Side-chain swaps in a minibinder against a Streptomyces anti-anti-sigma factor

The target was an anti-anti-sigma factor from Streptomyces.

Target sequence: MIRYRGSGRATVYLEGEIDRTTVPAVRAALAACVANGVTEIDVELAAVGFCDASGLNVFLEVSQHLAASEGELRLHHPAPVVSRLLDLTGTGFLLAEESSGVEQPPAETTQPSSGAA

Starting binder sequence: SRKDADDFLAGMSREEIASFQFQLIAIEDRIHRHGDRAGKMHIVRLLRDTIAFAKENGLEAEPNDLAEIERKADEYANS

Modelled complex:
Amino acid sequence: MIRYRGSGRATVYLEGEIDRTTVPAVRAALAACVANGVTEIDVELAAVGFCDASGLNVFLEVSQHLAASEGELRLHHPAPVVSRLLDLTGTGFLLAEESSGVEQPPAETTQPSSGAA
Amino acid sequence: SRKDADDFLAGMSREEIASFQFQLIAIEDRIHRHGDRAGKMHIVRLLRDTIAFAKENGLEAEPNDLAEIERKADEYANS
């Protein structure tokens, strides 16, 4: 499902598994965004349980294409296995801003805490 | 890390591992073209880890594919 949000921005909602058999559909959805003049694509992965490197390459390909128009592709809410692929390959730059909601200990906010022994 | 690569590849078939290796080659090419030197070196290291895993587990690609994968790994490490 593609949701056009205006101002050259779209959200692509993917679900299930991203692999060689589903990559053509993923590529087509992203290409449709580009054809509609979208320069910023947000890919929602919350419903995606698996993504192999063929899917990652599609995201990189589209990210590279959008960069020519000063645009970006951003991945949101990857499942742990998808996060592991991104971390393993060093492609975490594709991730959107940290919106994971992982709570940090309150002590992390205590400035200047570095001097305490 | 090598453990992270091993964990990721665990349970994959010979064909799935070869596919992953070729996809890493494609990723490296894209990263290299964008001038991201650190990212390039990371992918090269990962590719070499997958080659070692496949060899240790008897899951190497067919000879022609294996030769290409190894050649690319060496070429990218030296570029």
């Amino acid at each position: 499902m593609i949701r056009y949000r205006g101002s050259g921005r779209a959200t692509v909602y993917l679900e299930g598994e991203i692999d060689r058999t589903t990559v053509p559909a993923v590529r087509a959805a992203l290409a449709a965004c580009v054809a509609n003049g979208v320069t910023e694509i947000d890919v929602e992965l919350a419903a995606v349980g698996f993504c192999d490197a063929s899917g990652l390459n599609v995201f990189l390909e589209v990210s590279q294409h959008l960069a020519a128009s000063e645009g970006e592709l951003r991945l949101h809410h990857p499942a742990p296995v998808v996060s592991r692929l991104l971390d393993l390959t060093g492609t975490g730059f594709l991730l959107a801003e940290e919106s994971s909601g992982v709570e940090q200990p309150p002590a992390e906010t205590t400035q200047p805490s570095s001097g305490a022994a | 890390s090598r453990k992270d690569a091993d964990d990721f590849l665990a349970g994959m078939s010979r064909e799935e591992i070869a596919s992953f290796q070729f996809q890493l080659i494609a990723i490296e090419d894209r990263i290299h073209r964008h001038g991201d030197r650190a990212g390039k070196m990371h992918i090269v290291r990962l590719l070499r880890d997958t080659i070692a895993f496949a060899k240790e587990n008897g899951l190497e690609a067919e000879p022609n594919d294996l030769a290409e994968i190894e050649r690319k790994a060496d070429e990218y490490a030296n570029s």

All structures and outcomes below were computed, not measured, and real binding may differ.

(1) The first variant combined A5R in helix 1 of the binder with I43V in helix 3. A5 had only grazed target L88, while I43 had rested on target T89. Computed against the starting design, which served as the baseline, the pair was strongly negative for binding. No reliable bound arrangement emerged, and neither swap was kept. Arginine may have been too large and polar beside the leucine, or valine too short to reach the threonine, but the two effects could not be separated.

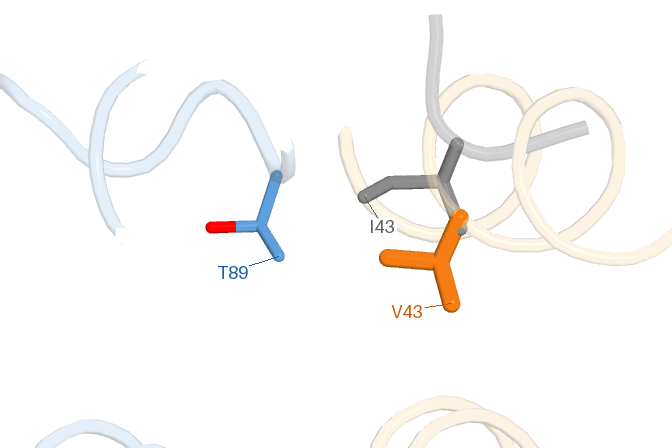
Binder swap I43V beside target T89, with the old side chain in gray, the new one in orange and the target residue in blue. These views use one predicted model apiece and draw its polar contacts as dashes; a bond that most other predictions lack is treated as absent in the text.

(2) F8W and L46I altered two hydrophobic binder residues that shared a partner: F8 had packed against target L85 and L88, and L46 against target L88 and T89. The prediction was that this variant might well bind far less tightly than the baseline. Its position on the target was uncertain, and it was dropped. Both swaps preserved hydrophobic character, so the likelier difficulty was shape, whether the larger ring, the relocated branch or both.

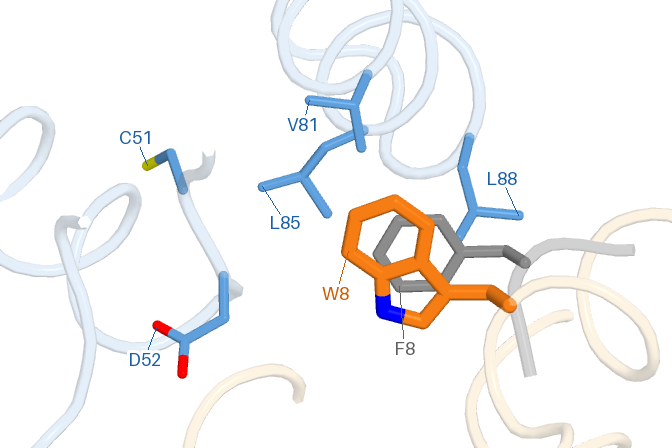
Binder swap F8W with target C51, D52, V81, L85 and L88.

(3) The binder was changed by Q23L in helix 2, where the glutamine had lain against target A53 and S54 and hydrogen-bonded to target N57 through both side chain and backbone. What followed for predicted binding was severe impairment. The variant could not be placed with confidence, and the baseline stood. Leucine has similar bulk but no side-chain donor or acceptor, which suggested that this site depended on the polar amide.

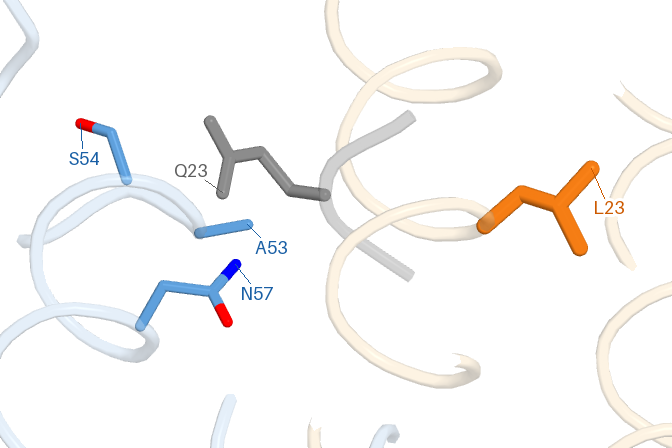
Binder swap Q23L, overlaid on the earlier design's pose, with target A53, S54 and N57.

(4) H34Q replaced a binder histidine that had leaned on target Q64, and I43T replaced the isoleucine against target T89. Carrying both, the design was predicted to be a much weaker binder than the baseline. It gave no dependable complex and was set aside. Threonine, like valine before it, shortened binder position 43 and may have thinned the nonpolar contact, although loss of the histidine ring could also have been responsible.

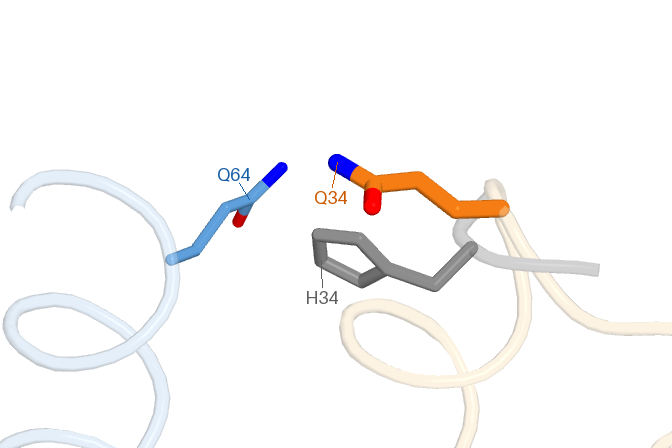
Binder swap H34Q, superimposed on the earlier design's pose, with target Q64.

(5) A26T, I43L and L46V were made together. Binder A26 had brushed target N57, I43 had met target T89, and L46 had covered target L88 and T89. Predicted affinity was compromised, though less severely than in the preceding variants. The binding geometry remained unresolved, and the baseline was retained. Reshaping both helix 3 residues may have loosened their fit around target T89, but a cost from the threonine could not be excluded.

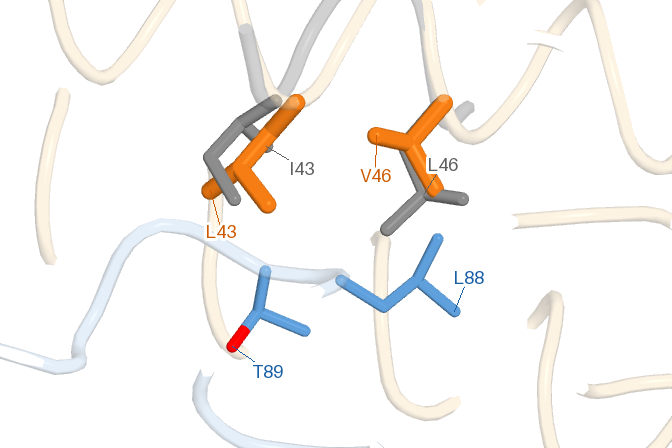
Binder swaps L46V and I43L with target L88 and T89.

(6) F8Y added a hydroxyl to the binder ring that had packed against target L85 and L88. Computed against the baseline, the swap was positive for binding, and it was carried forward. Y8 kept the same two partners, so the contacts did not explain the gain. Tyrosine may have preserved the fit of the six-membered ring while offering a polar tip to the surroundings of the leucine patch.

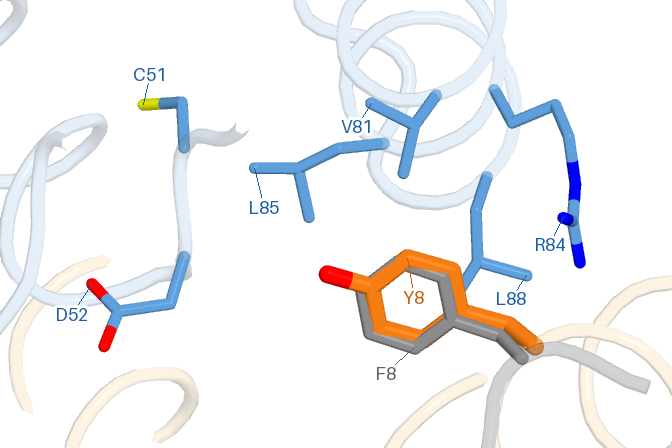
Binder swap F8Y with target C51, D52, V81, R84, L85 and L88.

(7) D4M and I31Y changed two peripheral binder residues, D4 having scarcely reached target L88 and I31 target Q64. As modelled, the variant might well bind more tightly than the baseline, and both swaps were adopted. M4 packed against target D87 and L88, while Y31 made only glancing contact with target L60, Q64, T91 and F93. Methionine plausibly extended the nonpolar cover of L88 and removed a negative charge near D87, although neither swap was tested alone.

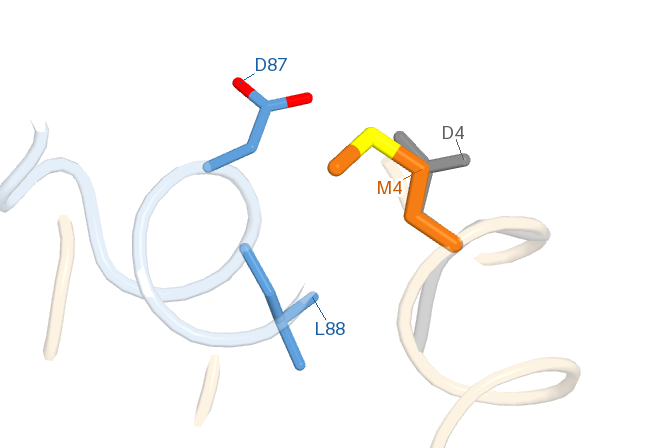
Binder swap D4M with target D87 and L88.

(8) The binder was changed by R30I in helix 2. In the baseline, R30 had hydrogen-bonded to target N57 and lain along target L60, E61 and Q64. The expected consequence for binding was impairment, and arginine stayed. I30 retained the packing partners but could not bond to N57, suggesting that nonpolar contact alone did not satisfy this position.

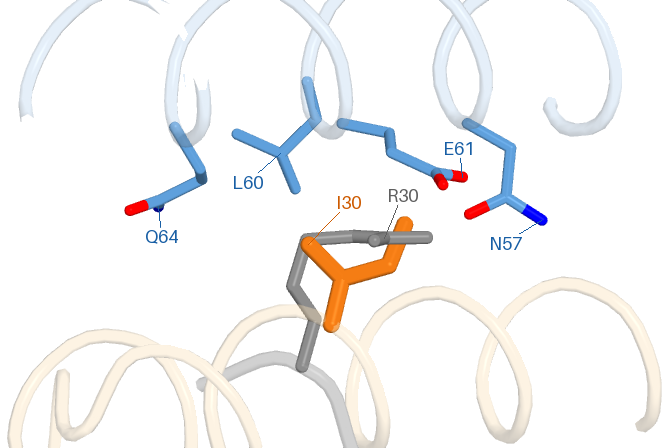
Binder swap R30I with target N57, L60, E61 and Q64.

(9) R30Y put an aromatic ring in place of the same arginine, with its bond to target N57 and its packing on target L60, E61 and Q64. Carrying it, the design was computed to be a far weaker binder than the baseline, which was retained. Y30 still met L60 and Q64 but lost N57 and E61. Elsewhere, binder Y31 gained a hydrogen bond to the backbone of target G90, while binder H42 lost both its bond and its packing there. The rigid ring may therefore have disturbed the wider interface as well as forfeiting the N57 bond.

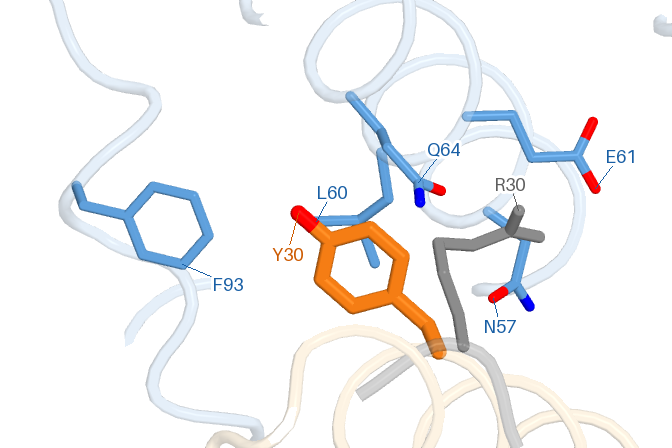
Binder swap R30Y with target N57, L60, E61, Q64 and F93.

(10) I27Q introduced an amide in helix 2, where the binder's isoleucine had nestled against target L56, N57 and L60. Predicted affinity was heavily compromised relative to the baseline. No trustworthy bound structure was obtained, and the swap was discarded. An amide between two leucines would probably have shed water without finding enough hydrogen bonds in return.

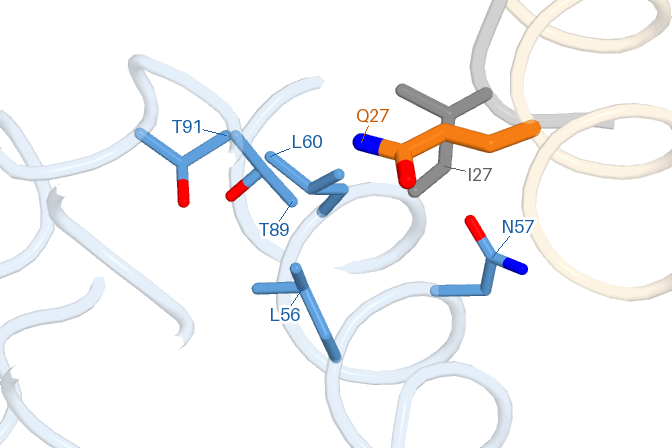
Binder swap I27Q with target L56, N57, L60, T89 and T91.

(11) I27R placed a long, charged side chain at the same contact with target L56, N57 and L60. Computed against the baseline, it was strongly negative for binding. The placement was again uncertain, and I27 remained. With a neutral polar residue and a charged one faring alike, the simplest inference was that this site needed a hydrophobic side chain.

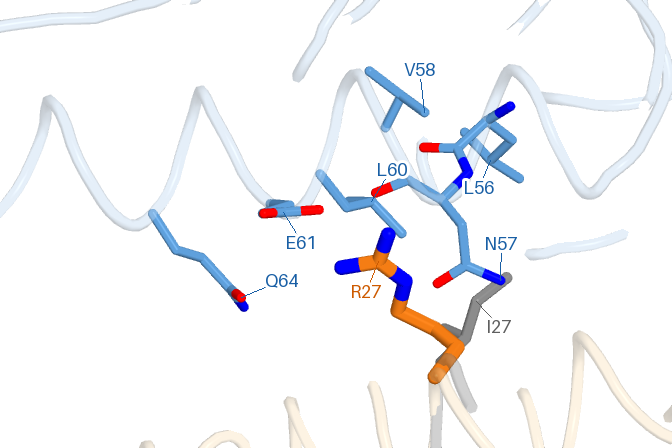
Binder swap R27 for I27 (I27R), overlaid on the earlier design's pose, with target L56, N57, V58, L60, E61 and Q64.

(12) F20I exchanged an aromatic ring in binder helix 2, which had spanned target A53 and L85, for a smaller branched side chain. Taken alone, the swap was predicted to leave the binder far less tightly bound than the baseline. It yielded no well-defined complex and was not kept. Isoleucine presumably lacked the reach and flat face needed to bridge those two residues.

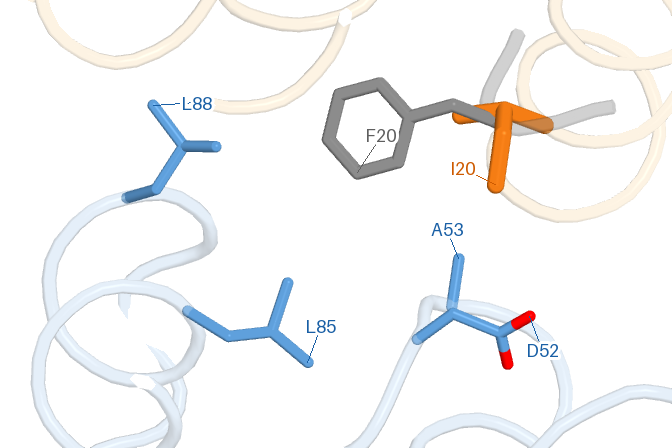
Binder swap F20I with target D52, A53, L85 and L88.

(13) The binder was changed by S19T, adding a methyl group to a residue that had only skimmed target R20. What followed for predicted binding was enhancement, and the variant became the baseline. T19 itself still barely reached R20. However, binder Q23 traded its side-chain hydrogen bond to target N57 for bonds to target D52 and the backbone of target A53, and binder Y31 settled against target L60. The benefit thus seemed indirect, perhaps arising from a small shift in the seating of helix 2.

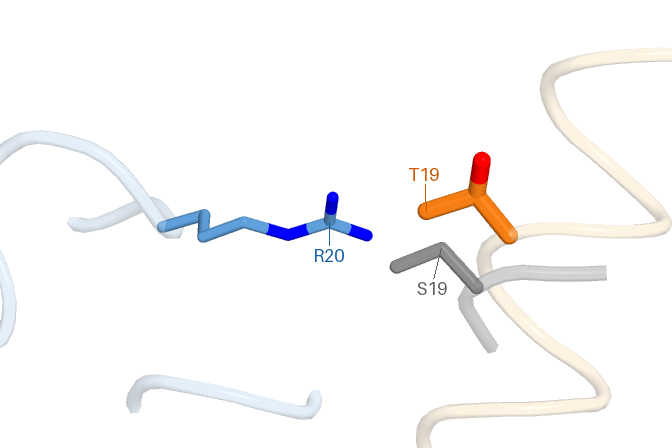
Binder swap S19T with target R20.

(14) H34L removed a binder histidine that by this stage both packed against target Q64 and hydrogen-bonded to it. Carrying leucine, the design was expected to be a weaker binder than the baseline, so H34 was retained. L34 preserved the packing without the bond. The polar amide of Q64 appeared to favor a neighbor that could supply both.

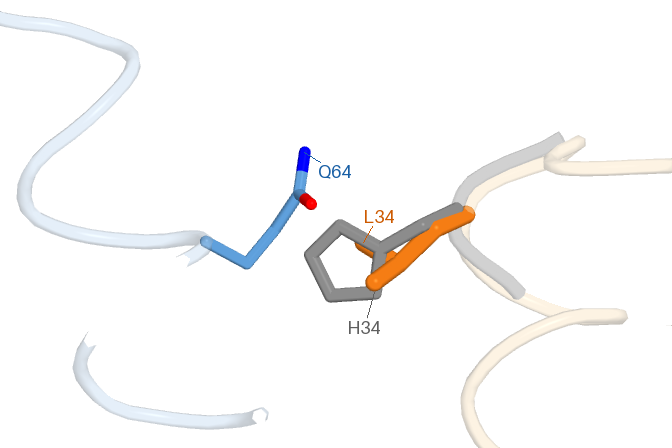
Binder swap H34L with target Q64.

(15) Y8A and F20W removed one binder ring and enlarged another. Y8 had covered target L85 and L88, and F20 had contacted both of these as well as target A53. Modelled affinity was severely compromised. No convincing bound position was found, and both swaps were dropped. Alanine probably uncovered part of the leucine patch, and tryptophan may have crowded it, but their shares of the loss were unknown.

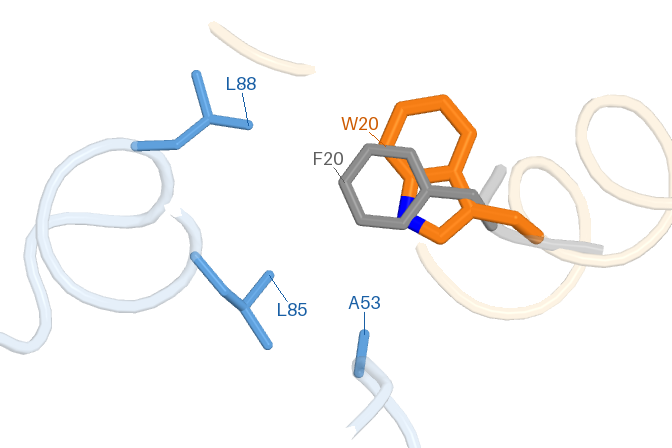
Binder swap F20W, superimposed on the earlier design's pose, with target A53, L85 and L88.

(16) A26D, E28A and R30N all fell in binder helix 2. A26 had lightly touched target N57, and E28 had made no lasting target contact. R30 had hydrogen-bonded to N57, packed along target L60, E61 and Q64 and, in this baseline, formed a salt bridge with E61. Computed against the baseline, the combination was positive for binding, and all three swaps were kept. D26 remained marginal and A28 had no steady partner, while N30 hydrogen-bonded to target N57 and Q64. The arginine's packing and salt bridge were gone, as were the packing of binder I27 on target L60 and the bond from binder H34 to target Q64. Unlike isoleucine and tyrosine, asparagine preserved the N57 bond, which may have mattered, but the gain could not be assigned to any one swap.

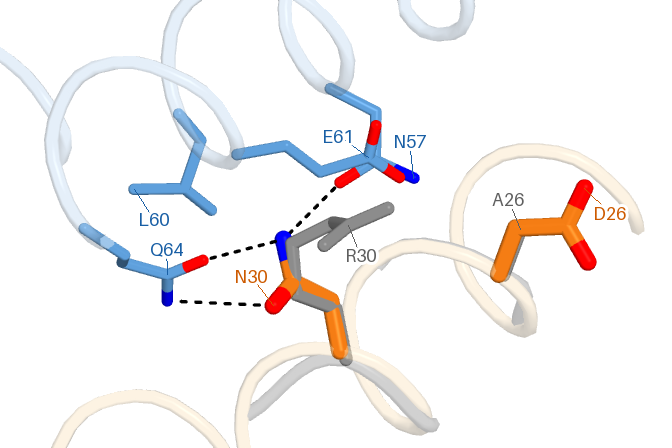
Binder swaps R30N and A26D with target N57, L60, E61 and Q64.

The best design overall was variant 16, which carried D4M, F8Y, S19T, A26D, E28A, R30N and I31Y. It was predicted to bind far better than the starting design, with a confidently modelled interface.

Final binder sequence: SRKMADDYLAGMSREEIATFQFQLIDIADNYHRHGDRAGKMHIVRLLRDTIAFAKENGLEAEPNDLAEIERKADEYANS

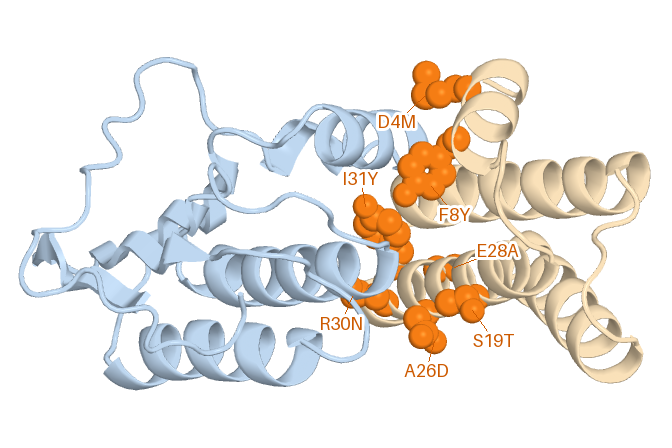
The whole final complex, with the target in pale blue, the binder in pale orange and the side chains that differ from the start as orange spheres.

The predictions favored a binder that covered the target's nonpolar surface with closely fitting side chains. Binder Y8 and F20 supplied aromatic rings over target L85 and L88, with M4 alongside at target D87 and L88, and binder I27 provided a hydrophobic contact at target L56 and N57. In helix 3, binder I43 and L46 packed around target T89, while H42 bonded to the backbone of target L88 and G90.

Where the target was polar, the predictions favored polar partners: binder Q23 bonding to target D52 and the A53 backbone, a residue at binder position 30 able to bond to target N57, and binder H34 beside target Q64. Threonine was preferred to serine at binder position 19. The binder changes to avoid, on these predictions, were polar or charged residues at 27, aliphatic replacements at 20, 23, 30 and 34, and tyrosine at 30. Tryptophan at 8 or 20, alanine at 8, arginine at 5 and every swap tried at 43 or 46 were also disfavored, though with less certainty, since each was tested only alongside other changes.